# A nanobody against a chlamydial SUI1 domain protein

Our starting design is a 125-residue nanobody that sits against helices and adjoining loops of a SUI1 domain-containing protein from Chlamydiia.

The target sequence: MPFTIGGDWVPGEPEGKEKDIIKHSRPVKVRKEKRRGSFVTVVLNLRCDDDEIKNLATELKRACACGGTVKERIIEVQGDKVDQVRKVLQSKGIKAQ

The starting nanobody: QVQLQESGGGLVQAGGSLRLSCAASGRIFSLALVGWFRQAPGKEREFVAAINLLVGITKYVDSVKGRFTISRDNSKNTVYLEMNSLKPEDTAVYYCGASENGNIDNIGVNSYAYWGQGTQVTVSS

A model of the two together, with the target as the first chain:
Amino acid sequence: MPFTIGGDWVPGEPEGKEKDIIKHSRPVKVRKEKRRGSFVTVVLNLRCDDDEIKNLATELKRACACGGTVKERIIEVQGDKVDQVRKVLQSKGIKAQ
Amino acid sequence: QVQLQESGGGLVQAGGSLRLSCAASGRIFSLALVGWFRQAPGKEREFVAAINLLVGITKYVDSVKGRFTISRDNSKNTVYLEMNSLKPEDTAVYYCGASENGNIDNIGVNSYAYWGQGTQVTVSS
């Protein structure tokens, strides 16, 4: 949504509140979690939209050759796949901790 | 398996504005970066601007900062280049490129695997 400030056009997507939220958001995190004697790898704090999260999840499952799911904007993949997940995120330009 | 089509070029007087569109189709869900490039006659294709589709960060060549804005629509199928305060030196064929690698510092043509056919922008004095 373009808008004008002081008579000058300022281009872009929805601005102000969204950009402030992005500045205050927690970094994307990748960590393993133990589940009933096995591991999952989770990706937290993604700020892209729900369709992009689903697409990223699909790509992660393919790259890790494993199952996985999306639950409330958290991507879970089966197993201890932290390194593989970080590599995919980095290739997509997503900095993760 | 990704097709890109630019549109919105044309003839405009110096100081004018144009908005270019880059429409993507095919297997676009793996794309992470879209860039605009331009090529004037007798010159190499040069970087203008890029946007990461997942985190929304942008990069511009210095000569267009403050005048050009790259953005995307809500569907993520179309990326725009809004060009304001156009100068004759902006005259070129403008190309959009796309990459599955999202590194915003990818400013070289070899970083982009998919290309449109280009749209002519001509800025007259």
């Amino acid at each position: 949504m373009p808008f004008t400030i002081g008579g000058d056009w300022v281009p872009g997507e929805p601005e102000g509140k969204e950009k402030d939220i992005i500045k205050h958001s927690r970094p994307v995190k990748v960590r393993k979690e133990k589940r009933r004697g096995s591991f999952v790898t989770v990706v937290l704090n993604l700020r892209c939209d729900d369709d992009e999260i689903k697409n990223l999840a699909t790509e992660l499952k393919r790259a890790c050759a494993c199952g996985g799911t999306v639950k409330e904007r958290i991507i879970e993949v089966q197993g201890d796949k932290v390194d593989q997940v970080r590599k995919v995120l980095q290739s997509k330009g997503i900095k993760a901790q | 398996q990704v097709q890109l089509q630019e549109s919105g070029g044309g003839l405009v007087q110096a100081g004018g504005s144009l908005r270019l569109s880059c429409a993507a189709s095919g297997r676009i869900f793996s794309l992470a970066l879209v860039g605009w490039f331009r090529q004037a006659p007798g010159k190499e294709r040069e970087f203008v601007a890029a946007i990461n589709l997942l985190v929304g960060i942008t990069k511009y060549v210095d000569s267009v900062k403050g005048r050009f804005t790259i953005s995307r629509d809500n569907s993520k199928n179309t990326v725009y280049l809004e060009m304001n305060s156009l100068k004759p030196e902006d005259t070129a064929v403008y190309y959009c490129g796309a990459s599955e690698n999202g590194n915003i510092d990818n400013i070289g043509v070899n970083s982009y695997a998919y290309w449109g056919q280009g749209t002519q922008v001509t800025v007259s004095s």

Numbering runs sequentially along each chain, with no antibody scheme. Every structure here, and every verdict on whether a change helps, hurts or leaves binding alone, is computed rather than measured.

All three binding loops meet at target K92. In CDR1, the S30 backbone hydrogen-bonds to it and A32 rests against it, while F29 lies on target N55. In CDR2, N52 bonds to the K92 backbone, L54 nestles against target E52, K92 and I94, and V55 also touches I94. In CDR3, the backbones of E100 and G102 bond to target K92 and S91, respectively. Framework residues R72 and K76 add salt bridges to target E52 and D49.

Each variant is built on the best design so far, which we call the reference. All replacements are in the nanobody.

## 1. F29P + L53A + N101S + G102P

F29 lies on target N55, L53 grazes E52, N101 grazes S91, and G102 bonds to the S91 backbone. This variant scores far below the reference, with no reliable pose. Proline lacks a backbone NH and restricts a loop's shape, so G102P is a plausible culprit, though we cannot separate the four replacements.

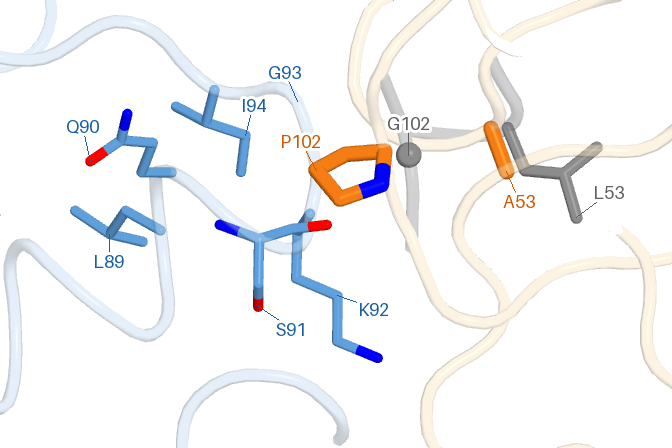
G102P and L53A overlaid on the reference pose, with old side chains gray, new ones orange, and target residues, including S91 and K92, blue. These views use one predicted model apiece and draw its polar contacts as dashes; some don't hold up in repeat predictions, and the text doesn't count them.

## 2. S30P + L54S

Both original residues contact target K92, and L54 also touches E52 and I94. The modelled interaction gets much weaker, and the nanobody cannot be placed with confidence. Serine may give up too much nonpolar surface, or proline may distort CDR1.

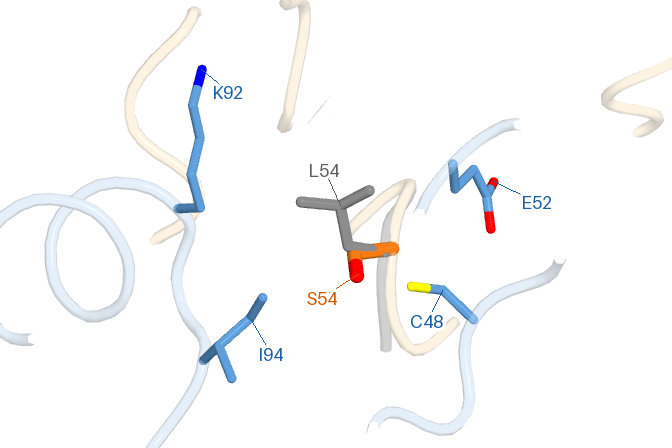
L54S overlaid on the reference pose, beside target C48, E52, K92 and I94.

## 3. R27S

R27, in CDR1, has no lasting contact with the target. Its replacement is computed to be highly unfavorable and leaves no dependable pose. The contacts don't explain this; perhaps the arginine matters through its charge or the loop's shape.

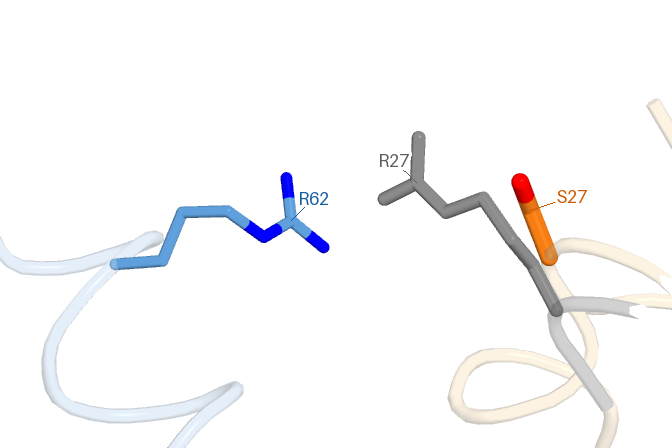
R27S, shown with target R62.

## 4. F29Y

Here a hydroxyl is added to the ring that rests on target N55. The variant badly underperforms in silico. With no trustworthy pose to inspect, we can only guess that the longer, more polar side chain is hard to accommodate in this setting.

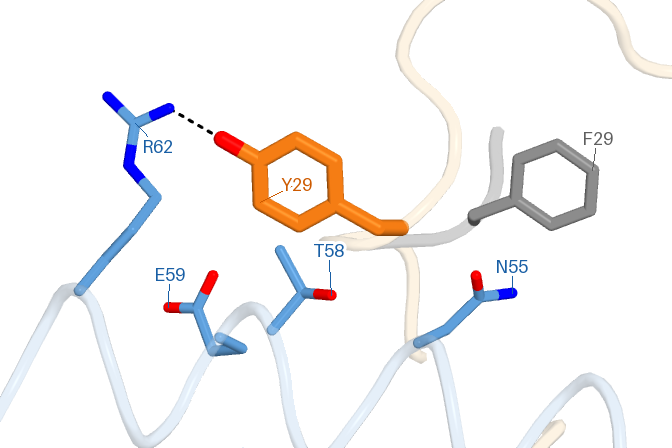
F29Y with target N55, T58, E59 and R62.

## 5. G56R + E100D

G56, in CDR2, makes no steady contact, while E100 bonds through its backbone to target K92. The modelled interaction gets stronger, and this variant becomes the reference.

The pose shifts, D100 keeps the backbone bond, and R56 just brushes target G7. Those contacts explain little. Extra positive charge may suit a site with several acidic residues, but either replacement could be responsible.

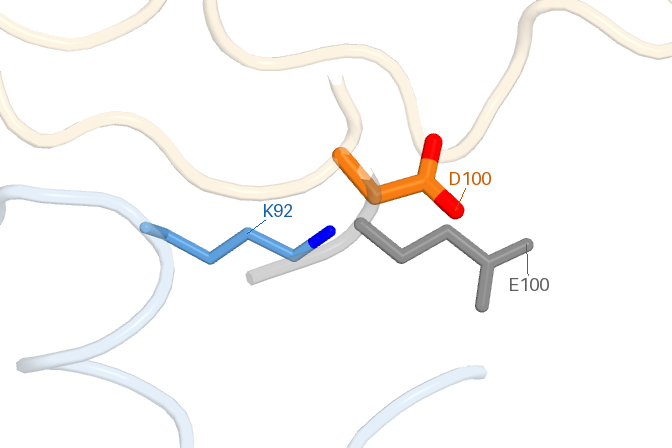
E100D beside target K92.

## 6. I28V + N52L + L54R + N101G

N52 bonds to the target's K92 backbone, and L54 sits against E52, K92 and I94. N101 only skims target S91, and I28 has no regular partner. The result falls far below the reference in silico, without a credible pose. Leucine cannot make asparagine's side-chain hydrogen bond, and arginine would bring positive charge close to K92; either could contribute.

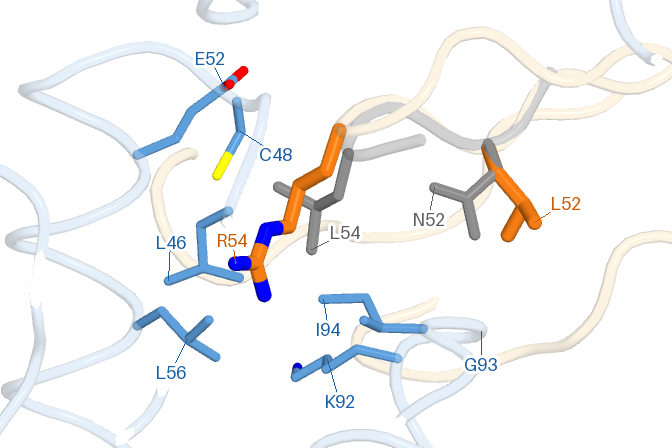
L54R and N52L overlaid on the reference pose, near target E52, L56, K92 and I94.

## 7. I28Q + L53M + I57N + G102Q

I28 and I57 lack steady contacts, L53 grazes target E52, and G102 pairs backbone to backbone with target S91. This combination is computed to be strongly unfavorable, and no clear pose emerges. Glycine may allow a backbone shape that glutamine resists, although the other replacements cloud that reading.

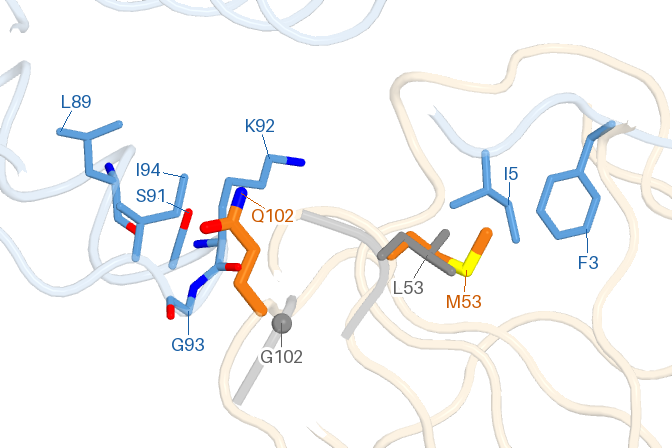
G102Q and L53M overlaid on the reference pose, with target F3, I5, S91 and K92.

## 8. F29Y

F29, still on target N55, now becomes tyrosine in the presence of R56 and D100. The variant scores below the reference. Y29 keeps the N55 contact and hydrogen-bonds to target R62 as the nanobody shifts. A new hydrogen bond need not be a net gain, since both partners must give up water, and the shift may carry its own cost.

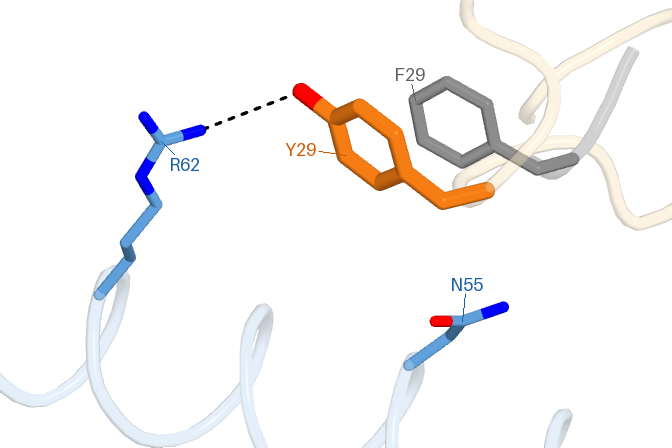
F29Y with target N55 and R62.

## 9. I28T + A32V + N52Q + G108D

A32 and N52 both engage target K92, whereas I28 and G108 have no consistent contact. The modelled interaction gets weaker.

V32 and Q52 keep their K92 contacts, but the pose moves. Nanobody K76 gains a salt bridge to target D49, and G102 a backbone bond to target G93, while S30 and L54 lose their hold on K92. Perhaps the larger side chains crowd that lysine away from its other partners.

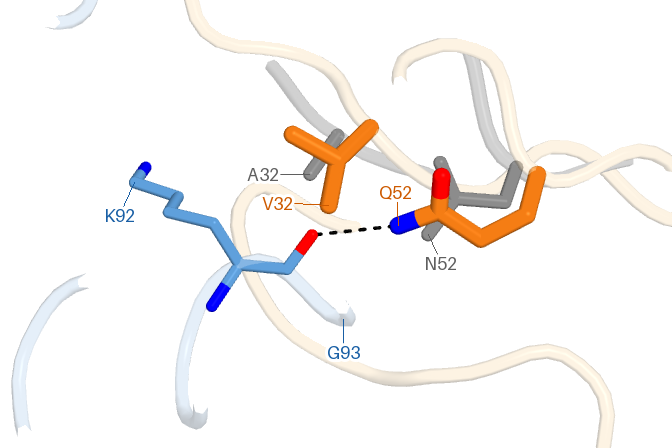
N52Q and A32V beside target K92 and G93.

## 10. F29H

The phenyl ring on target N55 gives way to a smaller, polar ring. This replacement underperforms in silico. H29 still lies on N55 in an altered pose, so the loss may reflect poorer nonpolar packing.

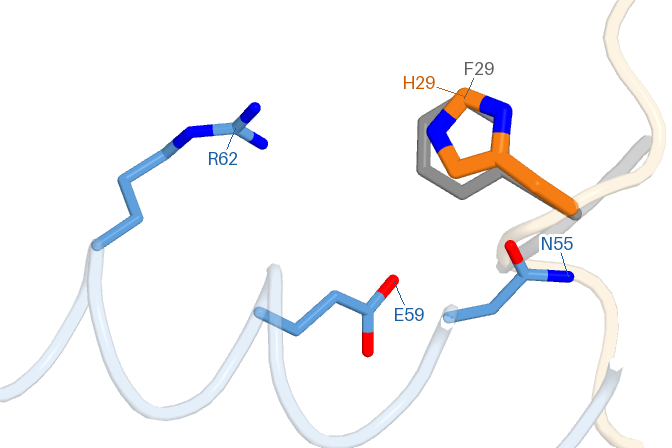
F29H with target N55, E59 and R62.

## 11. F29Y + V34M

F29 touches target N55, and V34, also in CDR1, has no stable target contact. The pair is computed to be unfavorable. The nanobody shifts, Y29 stays on N55, and M34 finds no partner. Methionine apparently does not offset the cost of tyrosine in this reference.

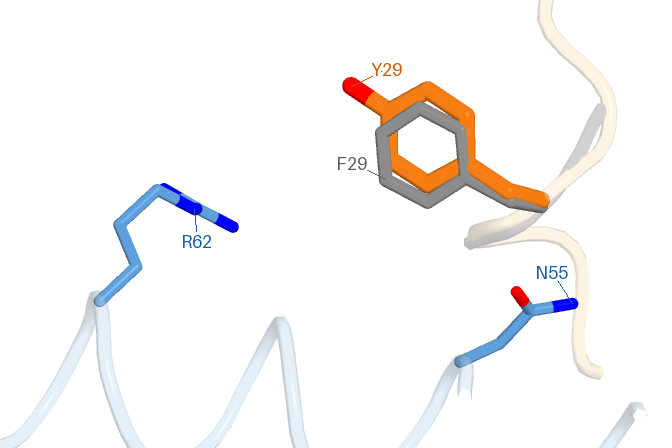
F29Y near target N55 and R62.

## 12. I57K + T58Y

Neither of these CDR2 residues touches the target consistently. The variant scores about level with the reference, which we keep.

Even so, the contacts change considerably. Y58 lies along target P11, G12, E13 and P14 and bonds to the E13 backbone, while K57 stays unengaged. In the shifted pose, F29 also reaches target T58, E59 and R62. The proline- and glycine-rich stretch may be flexible, so holding it still could cost as much as the contacts return.

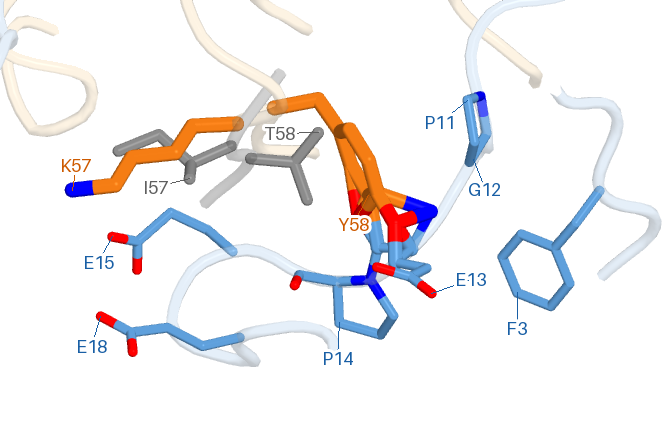
T58Y and I57K with target P11, G12, E13 and P14.

## 13. F29Y + G108A

F29 rests on target N55, and G108, in CDR3, has no lasting contact. The modelled interaction weakens. Y29 remains on N55, A108 gains no partner, and a change in pose lets nanobody R72 form a salt bridge with target D49. As tyrosine alone also hurts this reference, it is the likelier cause.

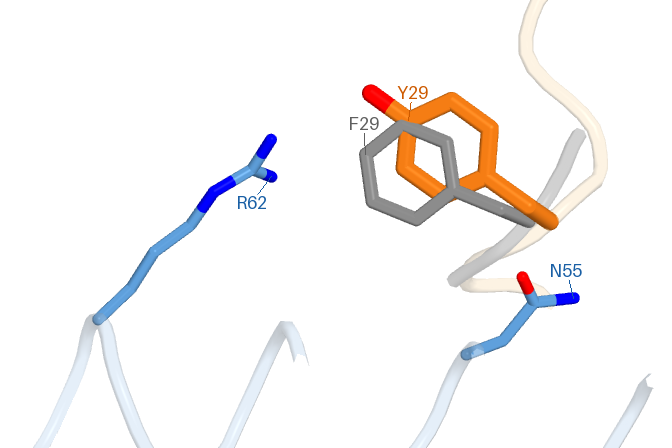
F29Y alongside target N55 and R62.

## 14. S30T

S30, whose backbone bonds to target K92, acquires a methyl group. The variant outperforms the reference in silico and takes its place. With some movement of the pose, T30 keeps that bond and also presses against target E59. The extra packing probably accounts for the gain.

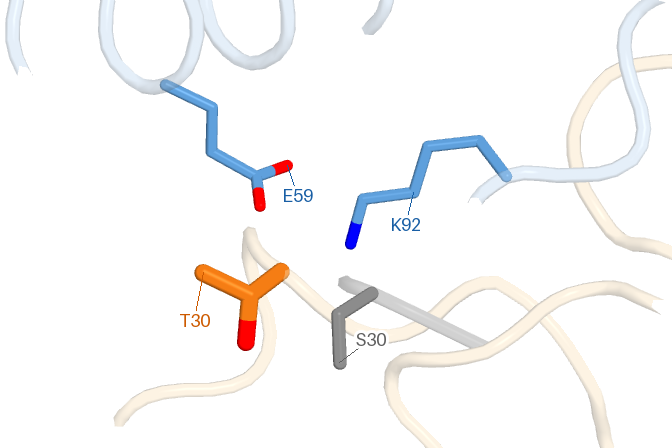
S30T with target E59 and K92.

## 15. A32Q + L54H

A32 and L54 both lean on target K92, with L54 also meeting E52 and I94. This pair scores far below the reference, and its placement is uncertain. Glutamine may be too large for alanine's space, or histidine too polar for leucine's.

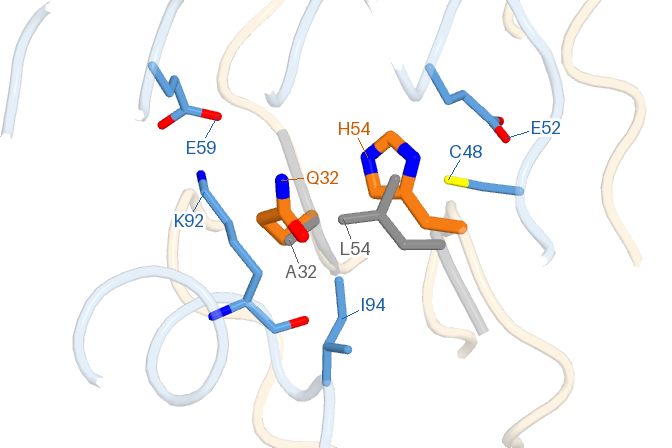
L54H and A32Q overlaid on the reference pose, near target E52, E59, K92 and I94.

## 16. F29Y + T30S + L54Y + I57T

F29 touches target N55, T30 contacts E59 and K92, L54 meets E52, K92 and I94, and I57 has no steady partner. Together the replacements are computed to be favorable, and all four pass into the new reference.

Y54 keeps leucine's contacts and extends to target C48 and L56. Y29 spreads across target N55, T58, E59 and R62, and nanobody R56 gains a salt bridge to target D49. The restored S30 keeps its K92 bond but gives up E59, and T57 remains unengaged.

Y54 plausibly fills its site more completely. Y29, unfavorable earlier, may fit better in this company, or its cost may simply be outweighed. We cannot credit any single replacement.

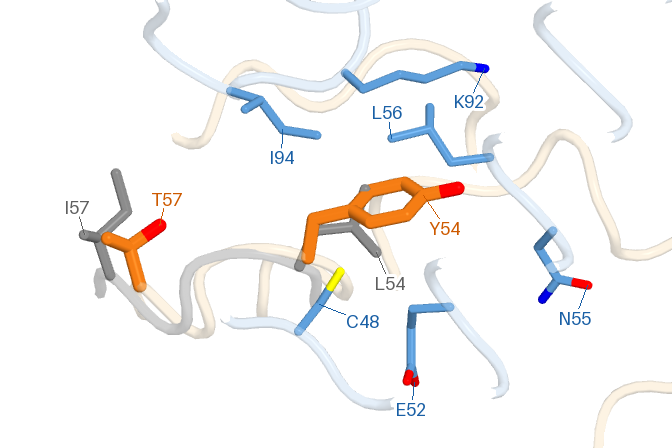
L54Y and I57T with target C48, E52, L56, K92 and I94.

## 17. V55T + G102D

V55 sits against target I94, and G102 bonds to the target's S91 backbone. The modelled interaction becomes far weaker, with no convincing pose, so the reference stands. Threonine would put a hydroxyl into a nonpolar contact, and aspartate may strain the backbone where glycine fits.

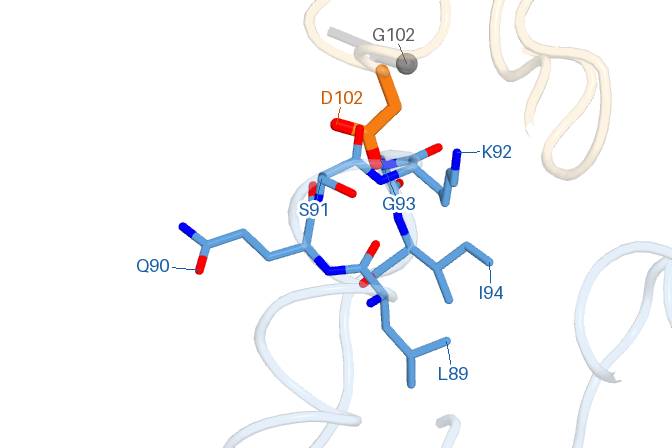
G102D overlaid on the reference pose, beside target S91, K92, G93 and I94.

## What this target wants

The best design is variant 16, which scores far above the start and has a confidently predicted interface. It carries F29Y + L54Y + G56R + I57T + E100D.

Its sequence: QVQLQESGGGLVQAGGSLRLSCAASGRIYSLALVGWFRQAPGKEREFVAAINLYVRTTKYVDSVKGRFTISRDNSKNTVYLEMNSLKPEDTAVYYCGASDNGNIDNIGVNSYAYWGQGTQVTVSS

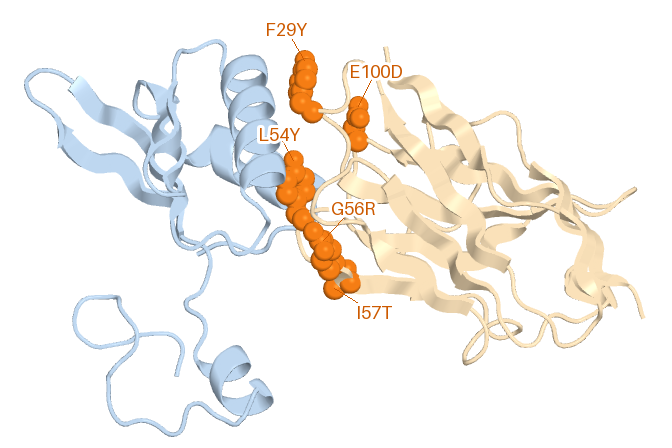
The whole final complex, with the target pale blue, the nanobody pale orange, and side chains that differ from the start as orange spheres.

The predictions favor a binder that closely surrounds target K92, with backbone hydrogen bonds from positions 30 and 100, a small alanine at 32 and an asparagine at 52. Serine or threonine serves at 30, with threonine ahead in the direct comparison. They also favor keeping glycine at 102 against target S91. Every variant that replaces it fares far worse, though always alongside other replacements.

In CDR2, the preference is for a large, mostly nonpolar side chain at 54, leucine or the best design's tyrosine, with valine at 55 against target I94. Arginines at 56 and 72 complement the acidic patch of target D49 and E52. In CDR1, an aromatic ring at 29 covers target N55: phenylalanine in the earlier references, and tyrosine only in the combination that includes Y54.

The predictions argue against losing R27 or putting histidine at 29. With less certainty, because these changes come in groups, they disfavor prolines in the contact loops, larger residues at 32, and serine, arginine or histidine at 54. Extra contacts alone do not ensure stronger predicted binding, and every improvement here keeps the arrangement around target K92.